Engineer: The target is the LPS-assembly lipoprotein LptE from Taylorella: MRSEMHLPFNMMYTNLDSNSRFGVMLMRMLKTRSPNLKFVDNPKDAEIILKTSELRRERTPISLDALGKVEEYELYLELEFSLYDASNNILLPQSIISSTRIMPYDILQSSASDQESDFLYEDMEREIASKLFGRITASDISNNFLKKN

The starting design is a 78-residue minibinder: DESFASRLKRLRAQLLASVKAFREAIRARRQRRANRAARRARRGGGGDDDDDDDDDDDETRAHRRFMRPAEELLAFLQ

Backbone model:
Amino acid sequence: MRSEMHLPFNMMYTNLDSNSRFGVMLMRMLKTRSPNLKFVDNPKDAEIILKTSELRRERTPISLDALGKVEEYELYLELEFSLYDASNNILLPQSIISSTRIMPYDILQSSASDQESDFLYEDMEREIASKLFGRITASDISNNFLKKN
Amino acid sequence: DESFASRLKRLRAQLLASVKAFREAIRARRQRRANRAARRARRGGGGDDDDDDDDDDDETRAHRRFMRPAEELLAFLQ
């Protein structure tokens, strides 16, 4: 991991729920790497605007047992996002980040399987937050922001 | 006349093939979504592309292909 970043903007608005687990993960990553960055409640006060979708969860069967019951699931997590400056210039058009896991499911131990599912989704959220952080702090974003501002 | 064991084996094979087809359809839909996003990123964010893709229809077709063999297997076992 790199040390502290110097970003060309200090005021960000995002529609992410700051009380959500994913929102906390992302905002913590950004604050740790750019301590001068502030998250504002009103987009009018922002230099940069991060818009995201809700996290999309999909669970799909991979394999079945002898009775036709699902034996394994694929867990899929997806986020769409875009980045704008205060003048509504597009810095990063709508893009997609995703994560997948394969999880065995045992209906006889459904409580344990549900707990493993929750753990895997948390890990996938952390992976997506890390990827999103890397994309929006990339040098092409900073260069584009400075060119237009 | 096809025996019970032979019919069960055939129905299970059909169900497994349908699971594979379902997963392939889902992965293809996800790939098309990713490709559209990549095209938007390369253009520098024109933002005008309308997403007319029938992704939900593809998922519905794939789900029906998966569920039909499962329903047939359940009916056969009754």
């Amino acid at each position: 991991m790199r040390s502290e970043m110097h970003l060309p903007f200090n005021m960000m608005y995002t529609n992410l729920d700051s009380n959500s687990r994913f929102g906390v993960m992302l905002m913590r990553m950004l604050k740790t790497r750019s301590p001068n960055l502030k998250f504002v409640d009103n987009p009018k006060d922002a230099e940069i605007i991060l818009k995201t979708s809700e996290l999309r969860r999909e669970r799909t069967p991979i394999s079945l047992d002898a009775l036709g019951k699902v034996e394994e699931y694929e867990l899929y997590l997806e986020l769409e996002f875009s980045l704008y400056d205060a003048s509504n210039n597009i810095l990063l058009p709508q893009s997609i980040i995703s994560s997948t896991r394969i999880m065995p499911y045992d209906i006889l131990q459904s409580s344990a399987s549900d707990q493993e599912s929750d753990f895997l989704y948390e890990d996938m959220e952390r992976e997506i937050a890390s990827k999103l952080f890397g994309r929006i702090t990339a040098s092409d974003i900073s260069n584009n922001f400075l060119k237009k501002n | 006349d096809e025996s019970f064991a032979s019919r069960l084996k055939r129905l299970r094979a059909q169900l497994l093939a349908s699971v594979k087809a379902f997963r392939e359809a889902i992965r293809a839909r996800r790939q098309r979504r990713a490709n559209r996003a990549a095209r938007r990123a390369r253009r520098g964010g024109g933002g005008d592309d309308d997403d007319d893709d029938d992704d939900d229809d593809d998922e519905t077709r794939a789900h029906r292909r998966f569920m039909r063999p499962a329903e047939e297997l359940l009916a056969f076992l009754q």

Where does it sit?

Analyst: Its first helix lies along target strands carrying Glu58, Glu74, Glu78, Glu80 and Ile96, and reaches past Pro61 and Leu64 to the loop around Ala66. All structures and outcomes here are computed, not measured.

Engineer: The first step makes the binder mutations R12Q, L15I, V19A and R23F. What is the expected effect?

Analyst: Binding is expected to diminish. The original residues cover target Pro61, Ile62, Leu64 and Ala66. Thinning that cover may hurt, but the variant has no reliable pose to confirm it.

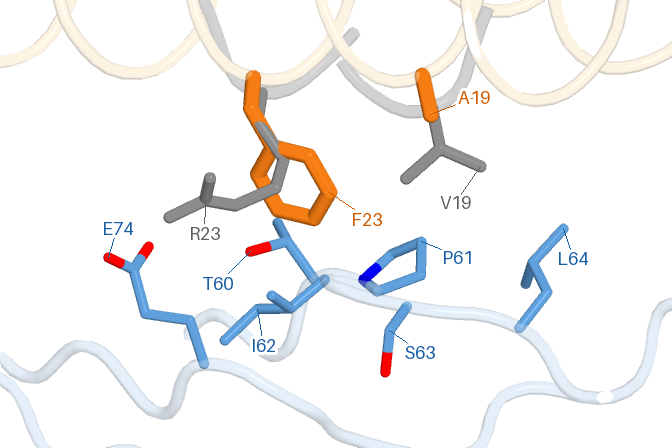
R23F and V19A overlaid on the earlier pose near target Pro61, Ile62 and Leu64, with old side chains gray, new ones orange and target residues blue. Throughout, dashed lines are the polar contacts of just the one model drawn; a bond that most other predictions lack is treated as absent in the text.

Engineer: Does R12S with R33F and A41L bind more tightly than the running best?

Analyst: No, less tightly, by prediction. No dependable pose emerges, but phenylalanine cannot replace binder Arg33's salt bridges to target Glu78 and Glu80, a plausible cost.

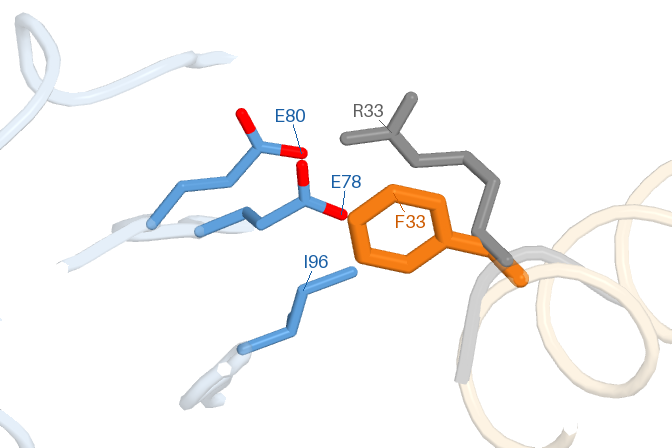
R33F overlaid on the earlier pose near target Glu78, Glu80 and Ile96.

Engineer: How does V19L with R23I compare?

Analyst: It is predicted to bind more weakly. Binder Val19 packs against target Leu64, and Arg23 against Pro61 and Ile62. The replacements cannot be placed confidently, so the cause is unclear.

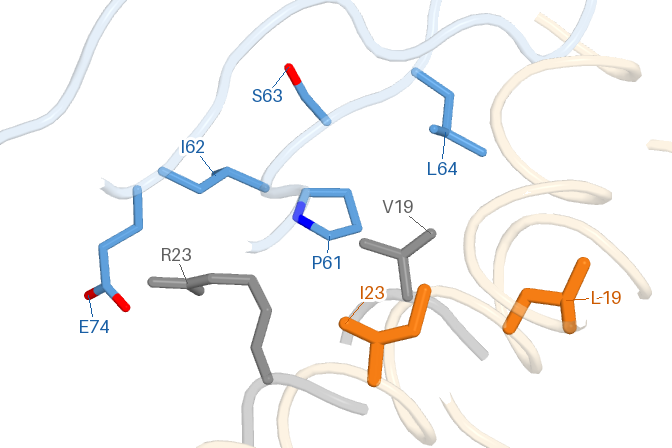
V19L and R23I overlaid on the earlier pose near target Pro61, Ile62 and Leu64.

Engineer: Can I order I26V with R27H without losing binding?

Analyst: Yes, predicted binding improves, and this becomes the running best. Binder His27 hydrogen-bonds to target Glu74, replacing a salt bridge. The smaller Val26 only grazes target Thr60, which binder Arg23 now packs against. Either mutation could be responsible.

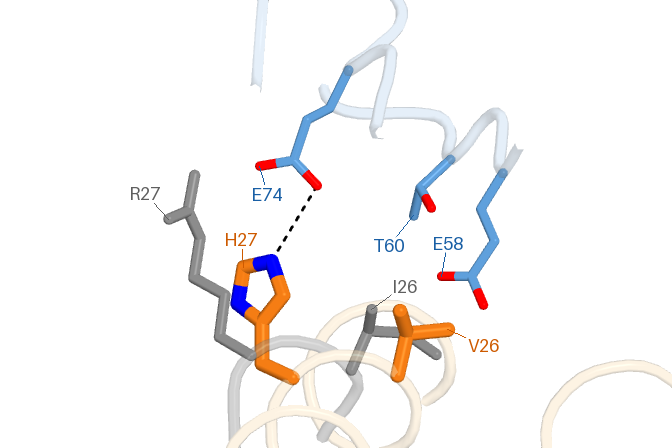
I26V and R27H near target Glu58, Thr60 and Glu74.

Engineer: Is A5P with R23V and F66Y an upgrade?

Analyst: No, it is a large predicted downgrade, with no trustworthy pose. Binder Arg23 rests on target Thr60 and Ile62, and Phe66 on Pro61. Position 5 has no steady contact, though proline could disturb its helix.

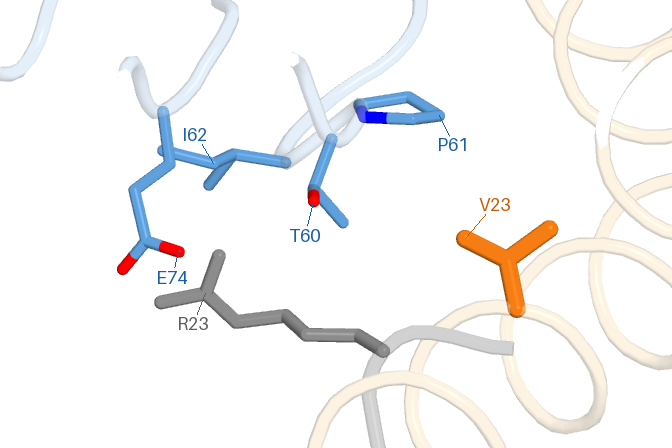
R23V overlaid on the earlier pose near target Thr60 and Ile62.

Engineer: What should R29K, R40N and A41I do together?

Analyst: They are expected to weaken binding. Binder Arg29 pairs with target Glu58, and Arg40 hydrogen-bonds to the Gln94 backbone. Shorter side chains may miss those partners, though the pose is uncertain.

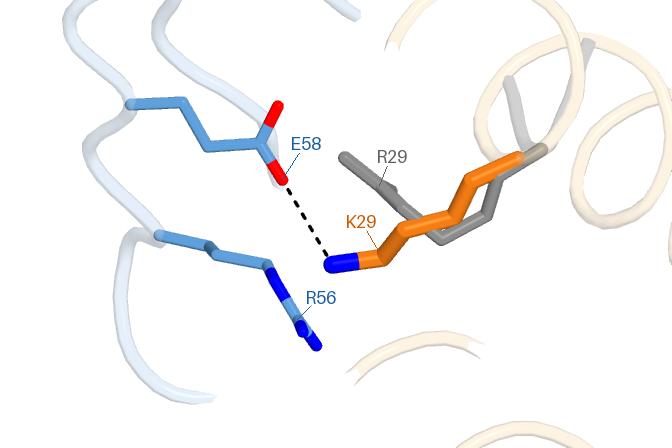
R29K near target Arg56 and Glu58.

Engineer: Does V19R with R40A bind more tightly?

Analyst: No, far less tightly in the prediction, which finds no firm pose. Arginine would put a charge against nonpolar target Pro61 and Leu64, while alanine gives up the hydrogen bond to Gln94.

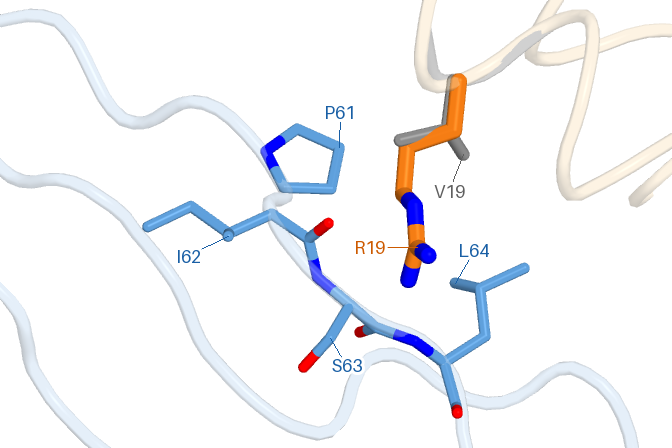
V19R overlaid on the earlier pose near target Pro61 and Leu64.

Engineer: Describe how V19L with A37V binds.

Analyst: More tightly than the running best, as modelled, so both carry forward. Binder Leu19 adds target Ser63 to its contacts, and Val37 spreads from Ile96 onto Gln94 and Ser95. The fuller packing seems to outweigh binder Arg40 losing Gln94. V19L lost alongside R23I, so context evidently matters.

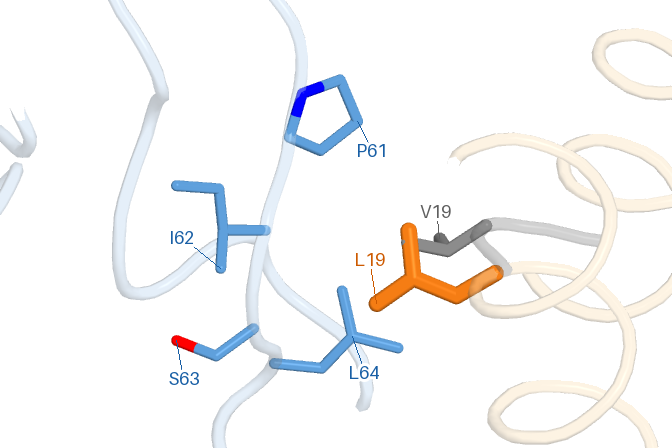
V19L near target Pro61, Ser63 and Leu64.

Engineer: Is L19W with F22E safe to order?

Analyst: No, predicted binding drops sharply, and no pose is convincing. Tryptophan may crowd the space leucine fills, and glutamate replaces a ring lying on target Thr60 and Pro61 with a charge.

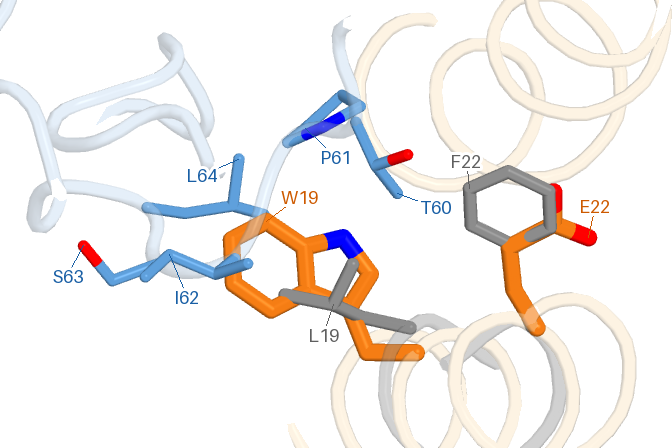
L19W and F22E near target Thr60, Pro61 and Leu64.

Engineer: Is R12Y with A41V an upgrade?

Analyst: No, it is a predicted sideways move, and neither is kept. Binder Tyr12 still packs against target Ala66, while the backbone hydrogen bond shifts to Asp65. Val41 loses alanine's contacts with target Pro93 and Gln94, perhaps offsetting a gain.

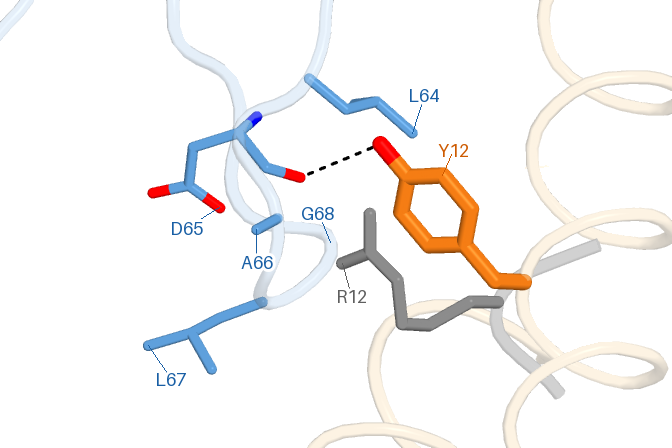
R12Y near target Asp65 and Ala66.

Engineer: What do you expect from L8Y, R12Y and A34V?

Analyst: Enhanced binding is predicted, making this the running best. Binder Tyr8 reaches the backbone of target Ala66, where leucine had no steady contact, and Tyr12 hydrogen-bonds to the Leu64 and Asp65 backbone. Tyrosine's long reach and hydroxyl seem to suit this loop. Val34 also packs against target Ile96, which alanine only brushed, so no single mutation gets the credit.

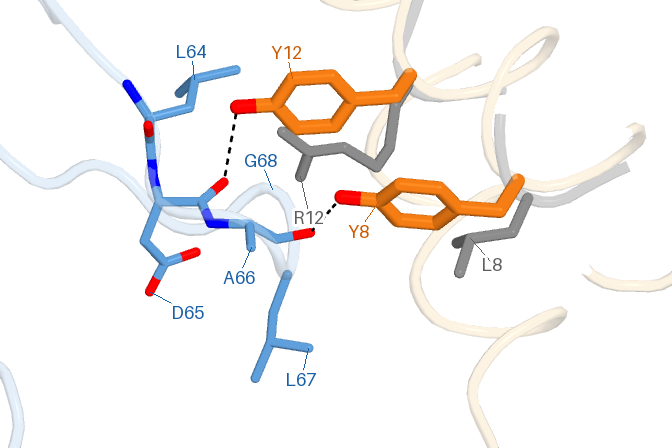
R12Y and L8Y near target Leu64, Asp65 and Ala66.

Engineer: Does the variant with Q14R, F22Y, R23V and A75R bind more tightly?

Analyst: Yes, by prediction, and all four are kept. Binder Tyr22 retains target Thr60 and Pro61. Val23 keeps Ile62 but loses a hydrogen bond to the Pro61 backbone, while binder Leu19 gains Ile62 and Ser63. Neither new arginine makes steady contact, so the contacts only partly explain the gain. R23V's earlier loss may reflect its companion mutations or background.

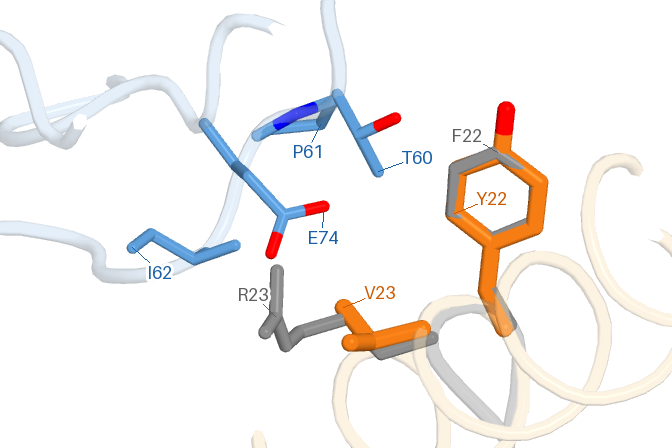
R23V and F22Y near target Thr60, Pro61 and Ile62.

Engineer: How does the step with L16Y, R30Y, R40D and L73Q compare?

Analyst: It is predicted to bind far more weakly, with no settled pose. Binder Arg30 bridges target Glu58 and Glu74, which tyrosine cannot do with a charge, and Asp40 would sit near target Glu80. The two leucines make only glancing contact.

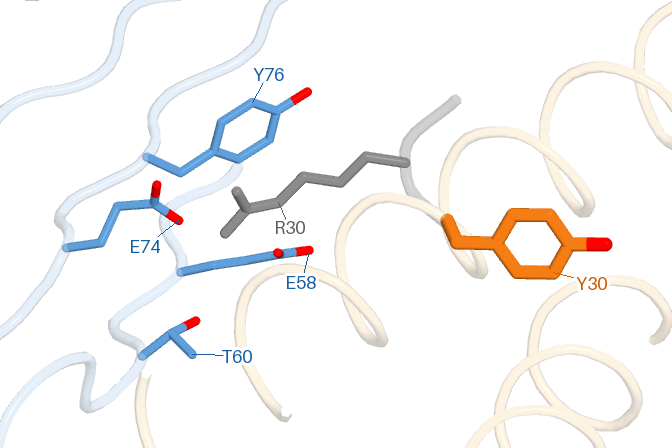
R30Y overlaid on the earlier pose near target Glu58, Glu74 and Tyr76.

Engineer: Can I order L19V with V37I without worry?

Analyst: No, binding is predicted to drop. Binder Val19 loses target Pro61 and Ser63, Ile37 loses Ser95, and Val34 comes off Ile96. Both mutations stay hydrophobic, so shape probably matters.

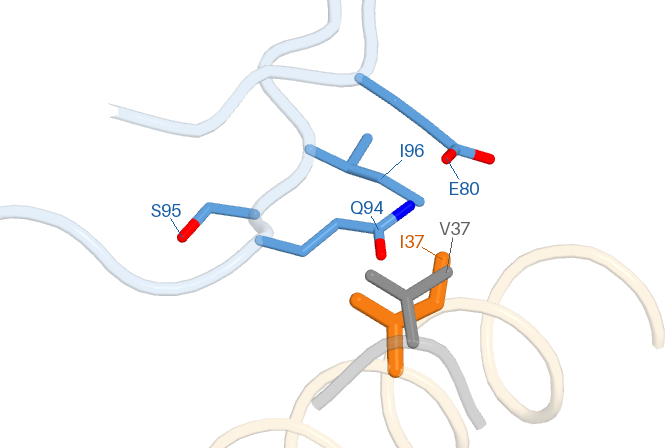
V37I near target Glu80, Gln94, Ser95 and Ile96.

Engineer: Is Y8W with R30S, F66D and L77F an upgrade?

Analyst: No, it is a steep predicted downgrade without a credible pose. It removes the hydroxyl at binder position 8 and Arg30's salt bridges, puts a charge beside target Leu64, and enlarges the residue touching Leu67. Any could contribute.

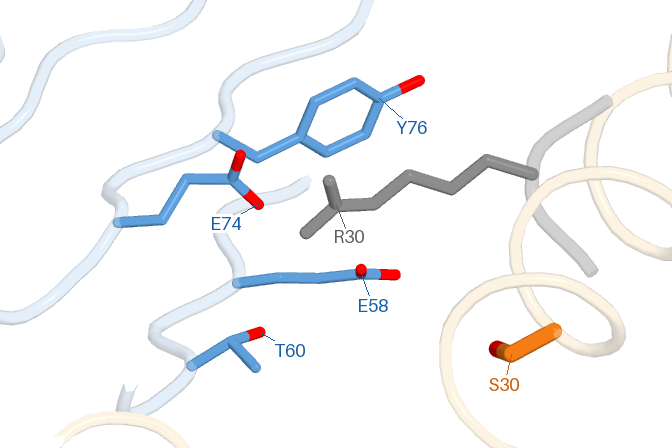
R30S overlaid on the earlier pose near target Glu58, Glu74 and Tyr76.

Engineer: What is the expected effect of R40E with F66Y?

Analyst: Binding is expected to diminish greatly, and the pose is unresolved. Binder Arg40 only skims target Glu80, but glutamate could be repelled there. Binder Phe66 packs against target Leu64, where a hydroxyl may fit poorly.

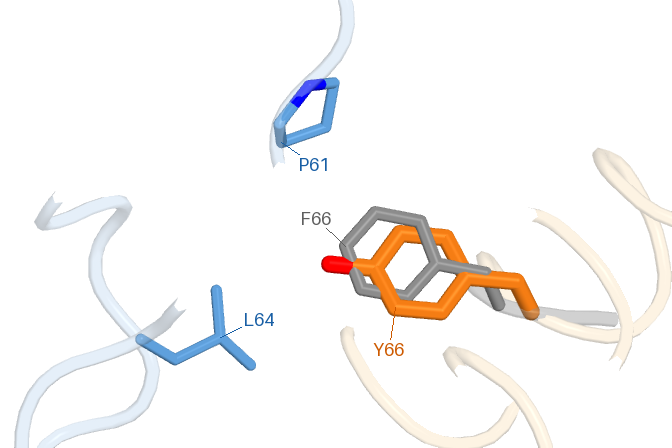
F66Y overlaid on the earlier pose near target Pro61 and Leu64.

Engineer: Does L19E with R30V and L73T bind more tightly?

Analyst: No, far less tightly, as computed. With no reliable pose, I can only infer the costs: a charge against target Pro61, Ile62 and Leu64, and lost salt bridges to Glu58 and Glu74.

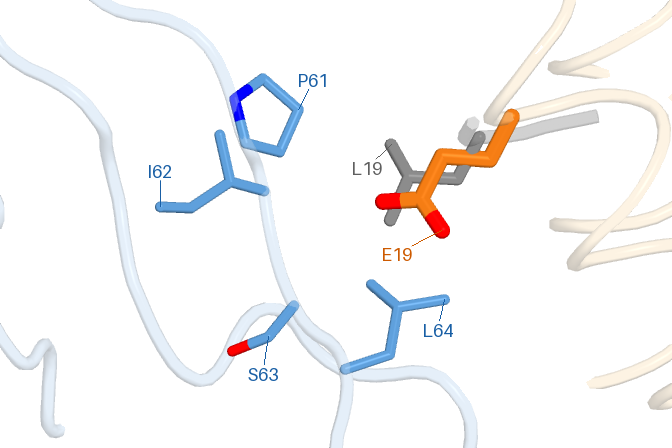
L19E overlaid on the earlier pose near target Pro61, Ile62 and Leu64.

Engineer: Which design is best overall?

Analyst: The one from the step with Q14R, F22Y, R23V and A75R, which also carries I26V, R27H, V19L, A37V, L8Y, R12Y and A34V. It is predicted to bind far better than the start, with a confident interface: DESFASRYKRLYARLLASLKAYVEAVHARRQRRVNRVARRARRGGGGDDDDDDDDDDDETRAHRRFMRPAEELLRFLQ

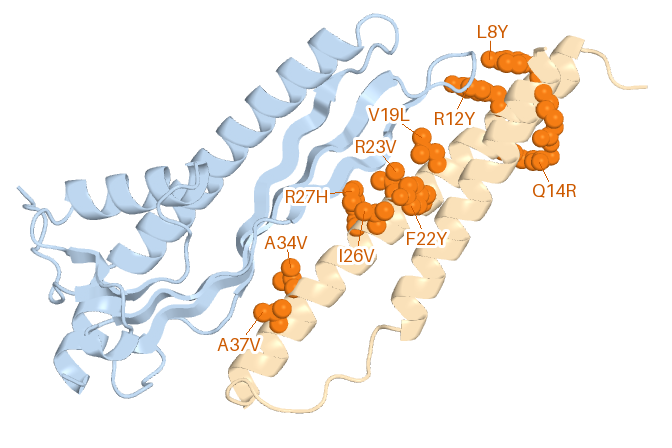
The final complex, with the target pale blue, the binder pale orange and side chains that differ from the start as orange spheres.

Engineer: What does this target want from a binder?

Analyst: The predictions favor binder Tyr8 and Tyr12 hydrogen-bonding to the target backbone from Leu64 to Ala66. The target stretch from Thr60 to Leu64 takes uncharged packing from binder Leu15, Leu19, Tyr22, Val23 and Phe66. The target's glutamates pair with binder Arg29, Arg30 and Arg33, with His27 also bonding to Glu74. Compact binder Val34, Val37 and Ala41 suit target Pro93 through Ile96.

They disfavor charge or tryptophan at binder position 19, acids at 22, 40 or 66, and replacing Phe66 or the salt-bridging arginines at 29, 30 and 33. Every step combines mutations, so these preferences remain inferences.